Interviewer: The target is an anti-sigma factor antagonist from Streptomyces.

Target sequence: MQPALGVDVTTYDHTVVVSVSGELDTDTSPLVARATGTLDLRPGGPALVLDLAGVTFIDAGALNMLLALRHNARAHGTTLRLRAVPAQAQQLLDLTGTRHLFTYCPGPAPGPGTRV

Starting minibinder: PLRLAKKVELGKLLLELYLIKKTGEWHGSLALFYEDDEGDVKLDSASKRYTTKKEAKEKFKEFLREVVKNLDIPEDQKETIKEWIKEIEKFEEN

Folding the sequences together gives this model.
Amino acid sequence: MQPALGVDVTTYDHTVVVSVSGELDTDTSPLVARATGTLDLRPGGPALVLDLAGVTFIDAGALNMLLALRHNARAHGTTLRLRAVPAQAQQLLDLTGTRHLFTYCPGPAPGPGTRV
Amino acid sequence: PLRLAKKVELGKLLLELYLIKKTGEWHGSLALFYEDDEGDVKLDSASKRYTTKKEAKEKFKEFLREVVKNLDIPEDQKETIKEWIKEIEKFEEN
Repeated sequence: MQPALGVDVTTYDHTVVVSVSGELDTDTSPLVARATGTLDLRPGGPALVLDLAGVTFIDAGALNMLLALRHNARAHGTTLRLRAVPAQAQQLLDLTGTRHLFTYCPGPAPGPGTRV
Repeated sequence: PLRLAKKVELGKLLLELYLIKKTGEWHGSLALFYEDDEGDVKLDSASKRYTTKKEAKEKFKEFLREVVKNLDIPEDQKETIKEWIKEIEKFEEN
């Protein structure tokens, strides 16, 4: 049985990229929280990038998880960055007035998706 | 999906009602996003799951009426929730 949400973690020297695909909601957001919960976040450690290019839906519960991740990263002296935020997620961020709270990756050149 | 938002004195109130495609269940939620004393945004929410759209529309409205009746919340939130009960009655998704 395929999971409702895909989560893939890639570690670079100064960045951990967590790529998310599918429906990111109250039921599935713990998968992202668990994937990030083992990371060694600390001052001078890797930045955390959450890549949302594959996210097809987001709800308030998932946004709450994003806020918690942001808080935790700040508490450990590092930064959560959002990459490739899809339009529906941008709309939710605008509706809730939370868009300005997050840090965003500068528009990286779109890479071809090598996984789905 | 039905998604309604309104600025209230304490923050932003959000209602969502949508079909969870993977399970076929309906999710309804009412949330308040507010800023705490440290400048962090927090969420207070309540959510429900229902097996059909008909059940979701009927029972989520009933839940919202109980929130308005029984919880000591500011009047602007109560009035907003009452307006949104009417929006749920109109809600269609094919």

Designer: All structures and mutation effects here are inferred from a model's predictions, not measured.

Interviewer: The first step changes the binder's K to N at position 21, K to R at 22 and E to K at 58. What happens?

Designer: Predicted binding is much stronger, and this becomes the baseline. Loop residue N21 hydrogen-bonds to target E23, which K21 only grazes. R22 keeps the contact with target A4 and adds salt bridges to E23, D25 and D27, while helix position 58 makes no lasting contact. Arginine's broad charged tip probably suits that acidic patch, though no mutation is isolated.

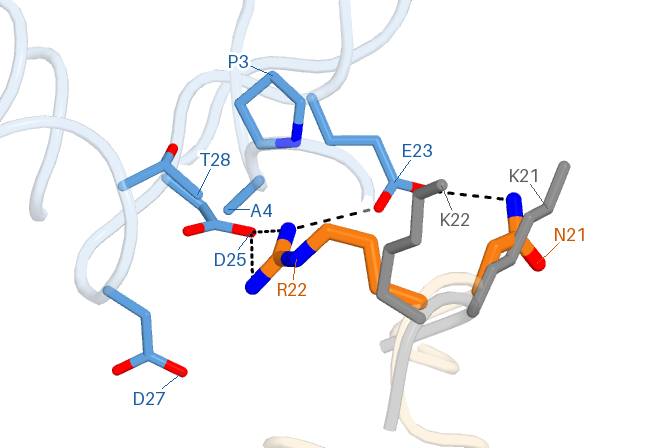
K to R at 22 and K to N at 21 near target E23, D25 and D27, with old side chains gray, new ones orange and target residues blue. The close-ups each come from a single predicted structure, whose polar contacts are dashed; a bond that most other predictions lack is treated as absent in the text.

Interviewer: What about R to H at position 3, L to A at 14 and Y to R at 18?

Designer: The variant is far less likely to bind, by the model, which cannot place it reliably. In the baseline, R3 hydrogen-bonds to the backbone of target I58, and Y18 lies against target F57 and bonds to D59. Losing either strand residue could matter.

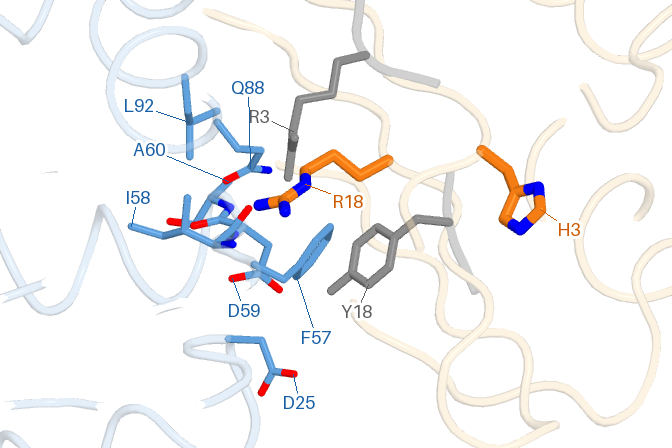
Y to R at 18 and R to H at 3, overlaid on the baseline pose near target F57, I58 and D59.

Interviewer: And P to M at position 1, W to Y at 26 and T to N at 52?

Designer: They are predicted to be very harmful, leaving the binder's placement uncertain. Only the terminal P1 has a steady partner, target F57, so the contacts explain little of this drop.

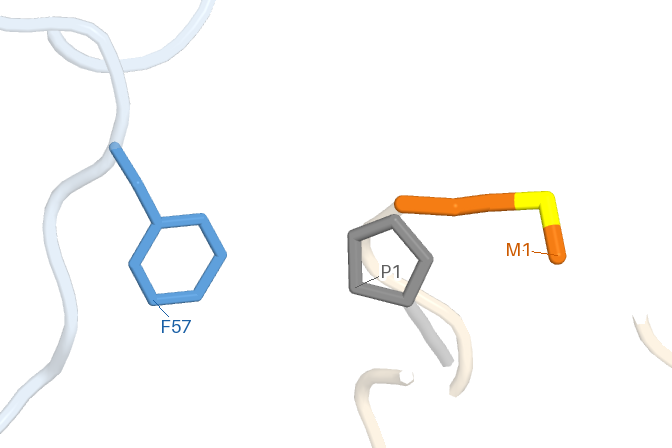
P to M at 1, overlaid on the baseline pose beside target F57.

Interviewer: Next come R to Q at position 3, K to L at 12 and Y to M at 18.

Designer: Predicted binding is far weaker, with no dependable arrangement. The original strand residues hydrogen-bond to target I58, L95 and D59, respectively. Leucine and methionine lack the polar groups for such bonds, and glutamine may be too short.

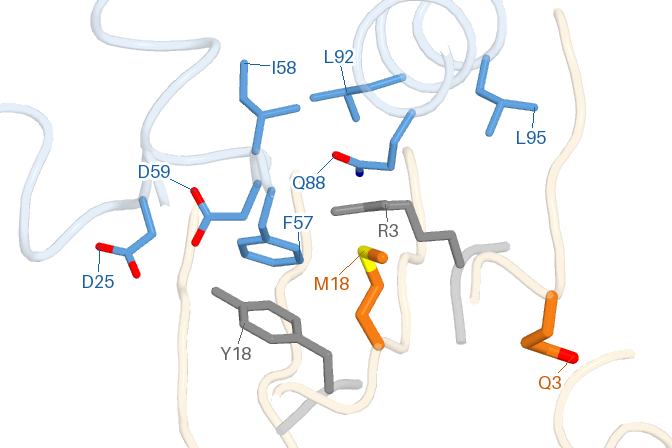
Y to M at 18 and R to Q at 3 near target F57, I58 and D59.

Interviewer: How does L to P at position 4 fare?

Designer: The modelled interface deteriorates sharply. Neither residue holds the target, but binder neighbours R3 and A5 lose target L95, and R22 loses its backbone hydrogen bond to target E23. Proline probably distorts the first strand.

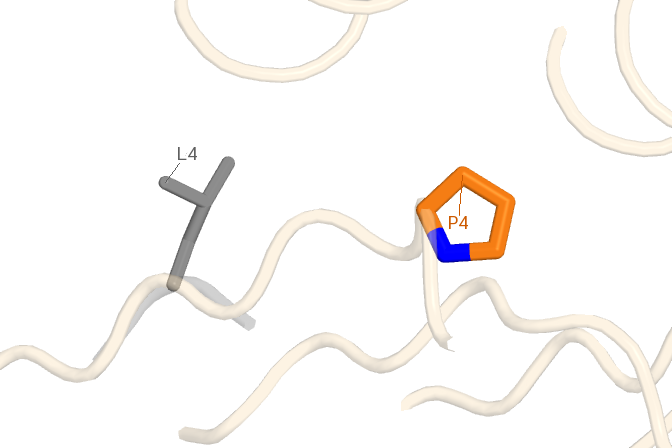
L to P at 4, with the old binder overlaid on the new pose.

Interviewer: Take I to L at position 20, R to W at 22 and V to S at 41.

Designer: This step is predicted to diminish binding greatly, and no clear complex emerges. Tryptophan cannot replace R22's salt bridges, and serine seems a poor substitute for V41 against target L67 and L101. I20 only brushes target D25.

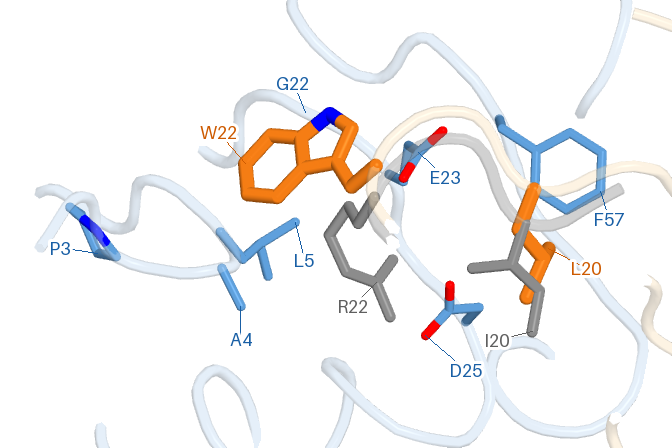
R to W at 22 and I to L at 20, overlaid on the baseline pose near target E23 and D25.

Interviewer: What does E to W at position 16 do?

Designer: It is predicted to be very harmful, with no trustworthy placement. On the second strand, E16 hydrogen-bonds to the backbone of target A60 despite the like charge of D59 nearby. Tryptophan presumably forfeits that bond and crowds the site.

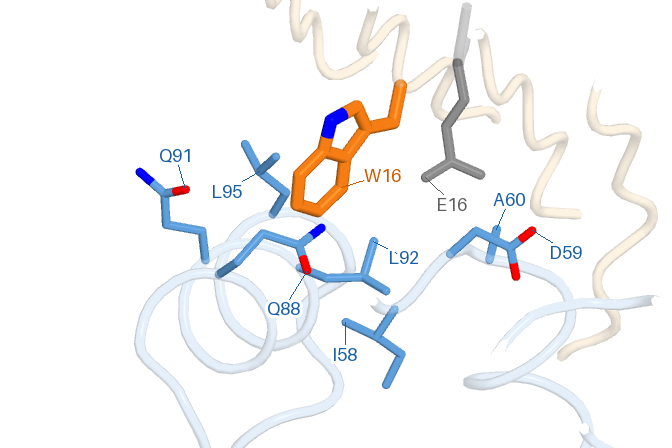
E to W at 16 near target D59 and A60.

Interviewer: Now A to L at position 5, Y to K at 18 and F to I at 33?

Designer: Predicted binding is weaker. L5 adds contact with target T96, and K18 forms a salt bridge to target D59. I33 keeps only target T96 among F33's partners, while binder L43 picks up A60 and L63. Binder K12 shifts its hydrogen bond from target L95 to T96, and N21 loses its bond to target E23. These mixed changes single out no cause.

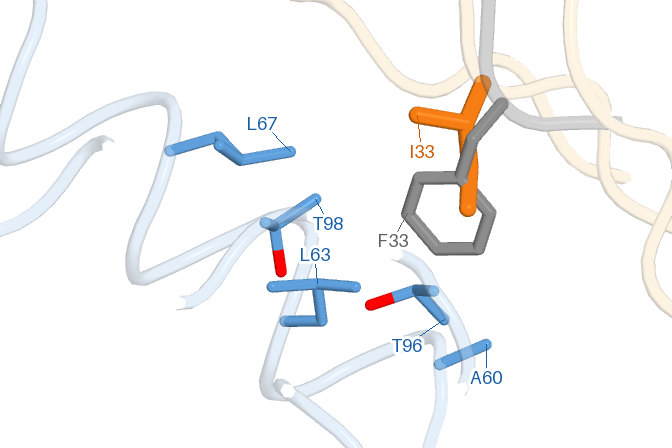
F to I at 33 near target A60, L63, L67 and T96.

Interviewer: What follows from P to L at position 1, K to N at 12 and Y to S at 18?

Designer: The model finds binding much less likely and settles on no clear pose. The shorter side chains at 12 and 18 may fail to reach their hydrogen-bond partners, target L95 and D59. Both P1 and Y18 also help cover target F57 in the baseline.

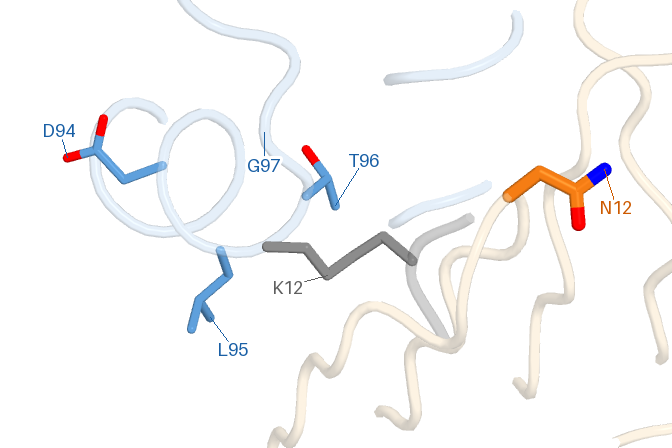
K to N at 12, overlaid on the baseline pose near target L95 and T96.

Interviewer: And I to K at position 20?

Designer: The modelled interface deteriorates badly. K20 gains salt bridges to target D25 and D27, while binder N21 loses its bond to target E23. The contacts hardly explain the outcome; perhaps isoleucine better supports the second strand.

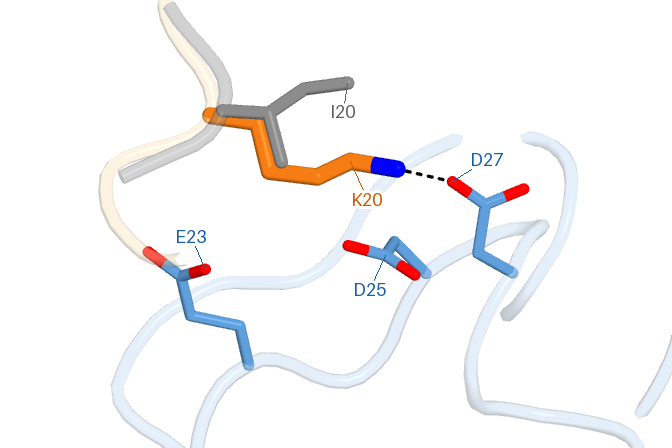
I to K at 20 near target E23, D25 and D27.

Interviewer: How about R to K at position 3?

Designer: Predicted binding falls steeply, and the pose becomes unreliable. Charge alone seems insufficient: arginine's longer reach and flat tip may be needed to bond to target I58 while resting against F57 and L95.

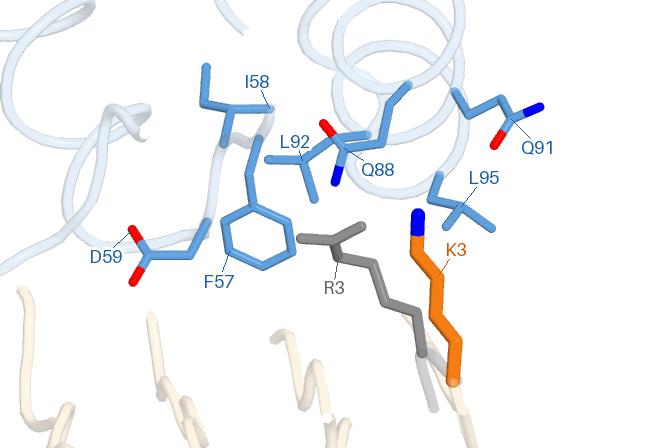
R to K at 3, overlaid on the baseline pose near target F57, I58 and L95.

Interviewer: This step has R to K at position 22, D to R at 40 and V to K at 68.

Designer: Together they are predicted to be very harmful, with no convincing complex. K22 may grip the acidic patch less well, and R40 brings positive charge near target R74. V68 has no steady target contact, so any effect there probably acts through its helix.

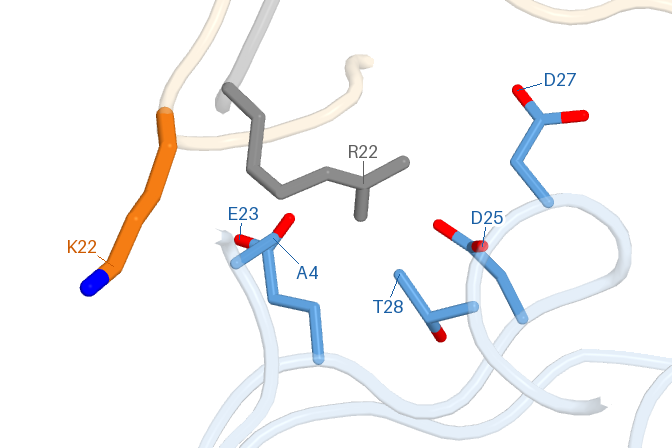
R to K at 22 near target E23, D25 and D27.

Interviewer: What about F to I at position 33 alone?

Designer: It is predicted to boost binding and joins the baseline. On the third strand, F33 touches target A60, L63, L67 and T96, whereas I33 touches only T96. Binder L43 gains target A60 and L63, suggesting that the smaller side chain makes room for it.

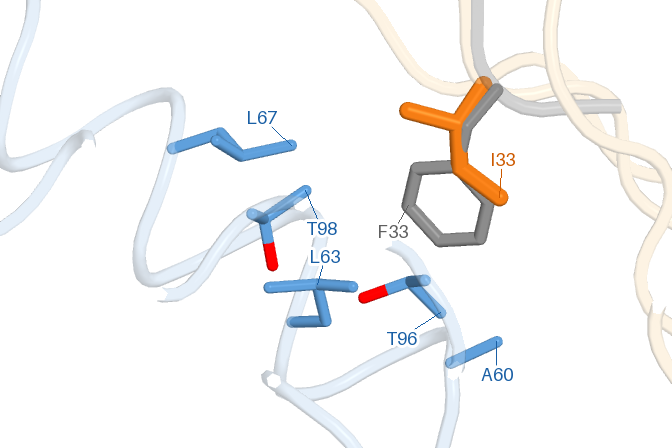
F to I at 33 beside target A60, L63, L67 and T96.

Interviewer: And R to P at position 3?

Designer: Binding becomes far less likely, by the model, with no reliable placement. Proline cannot reproduce arginine's hydrogen bond to target I58, probably loses L92 and L95, and may bend the strand.

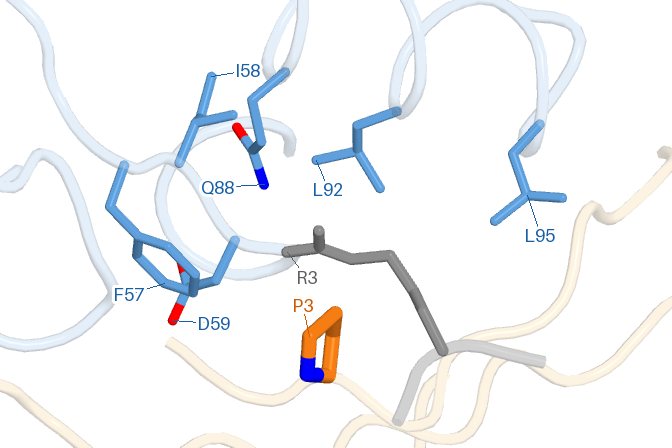
R to P at 3, overlaid on the baseline pose near target I58, L92 and L95.

Interviewer: Consider L to R at position 14, R to H at 22 and D to T at 40.

Designer: Predicted binding is much weaker, and the arrangement is uncertain. R14 puts a charge where leucine meets target T96, and the mostly neutral histidine is unlikely to sustain R22's salt bridges. D40 only skims target H71.

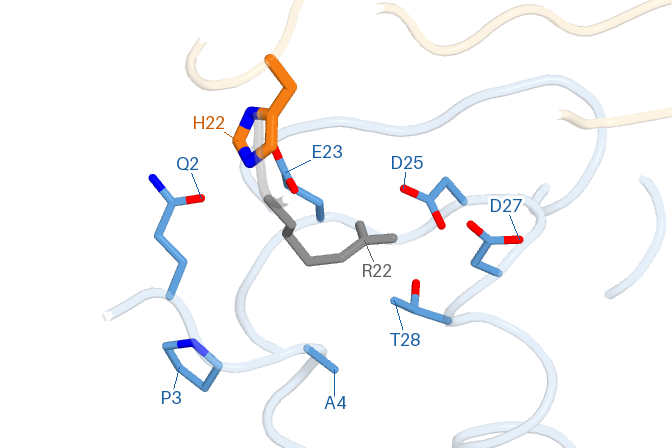
R to H at 22, overlaid on the baseline pose near target E23, D25 and D27.

Interviewer: What of K to V at position 12, N to K at 21 and S to L at 47?

Designer: The modelled interface improves, and all three enter the baseline. V12 stays against target T96 without the bond to L95, and K21 gives up the bond to target E23. L47 grazes target T26, which binder H27 now contacts. That packing, or valine's preference for strands, may outweigh the lost bonds.

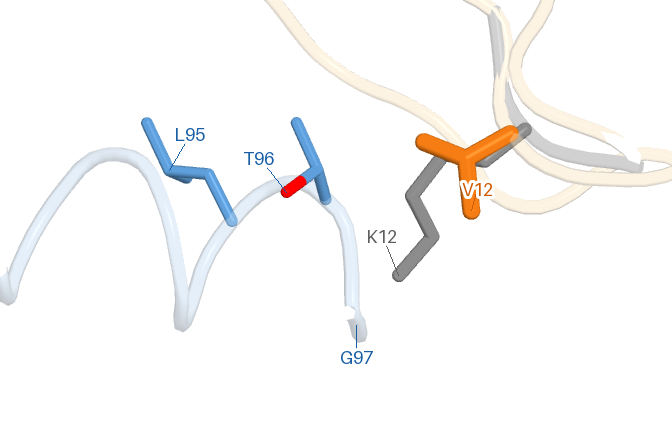
K to V at 12 near target L95 and T96.

Interviewer: How does L to Y at position 14 compare?

Designer: Predicted binding is about the same, so the baseline keeps leucine. Tyrosine retains target A60 and L92 and adds L95 and T96. However, binder R3 loses target L92 and L95, and binder H27 loses T26, so the changes may cancel.

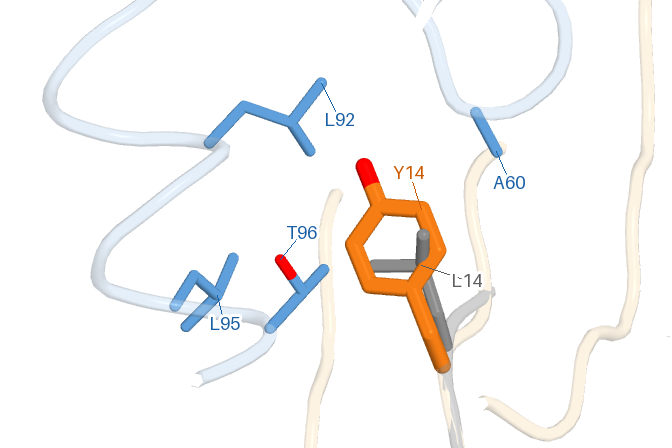
L to Y at 14 near target A60, L92, L95 and T96.

Interviewer: And E to K at position 16?

Designer: It is predicted to diminish binding severely, leaving no dependable pose. Although lysine could complement target D59, it cannot accept a hydrogen bond as glutamate can. As with tryptophan, losing the bond to target A60's backbone is a plausible cause.

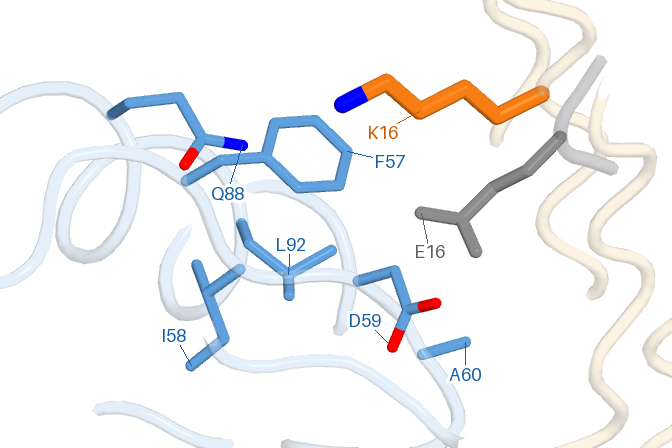
E to K at 16 near target D59 and A60.

Interviewer: What does D to S at position 40 do?

Designer: It is predicted to be harmless but brings no clear gain, so the baseline stands. Either side chain on this fourth strand only brushes target H71.

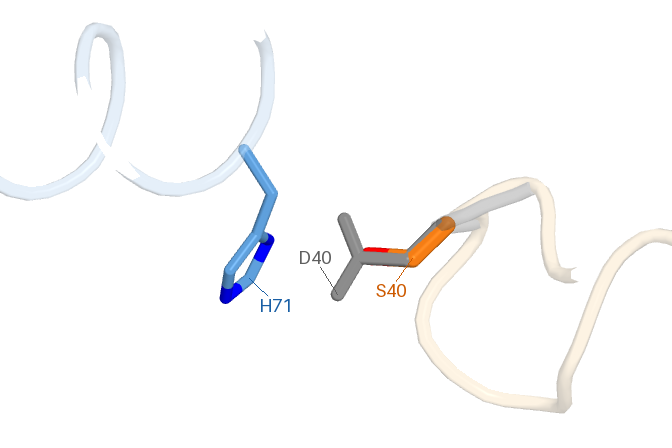
D to S at 40 beside target H71.

Interviewer: Which design ranks best overall?

Designer: This one, with far stronger predicted binding than the start: PLRLAKKVELGVLLLELYLIKRTGEWHGSLALIYEDDEGDVKLDSALKRYTTKKEAKKKFKEFLREVVKNLDIPEDQKETIKEWIKEIEKFEEN

It carries V12, R22, I33, L47 and K58, with position 21 back to lysine, and its interface is modelled with confidence.

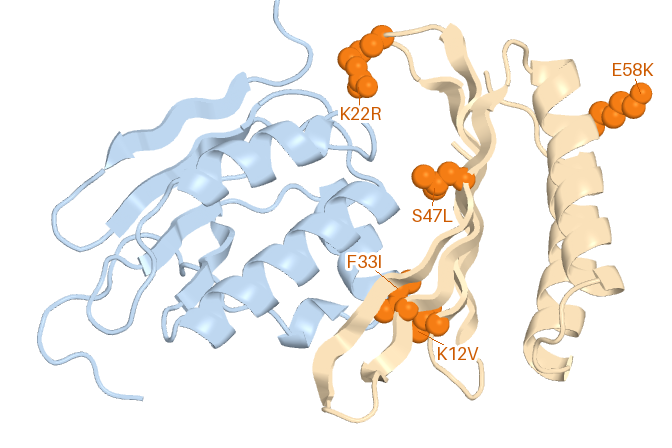
The final complex, with the target pale blue, the binder pale orange and side chains that differ from the start as orange spheres.

Interviewer: What does this target want from a binder?

Designer: The predictions most clearly favor arginine at 3 and glutamate at 16, which hydrogen-bond to the target backbone at I58 and A60. They also favor arginine at 22 against the acidic patch and tyrosine at 18 against target F57 and D59, though that evidence comes from combined mutations.

Nonpolar side chains at 5, 12, 14, 33, 41 and 43 cover the target's helices, with isoleucine preferred over phenylalanine at 33. Position 14 tolerates tyrosine, and 40 tolerates serine.

The predictions disfavor proline at 3 or 4 and lysine at 3, 16 or 20, even where a nearby target acid makes a positive charge look attractive.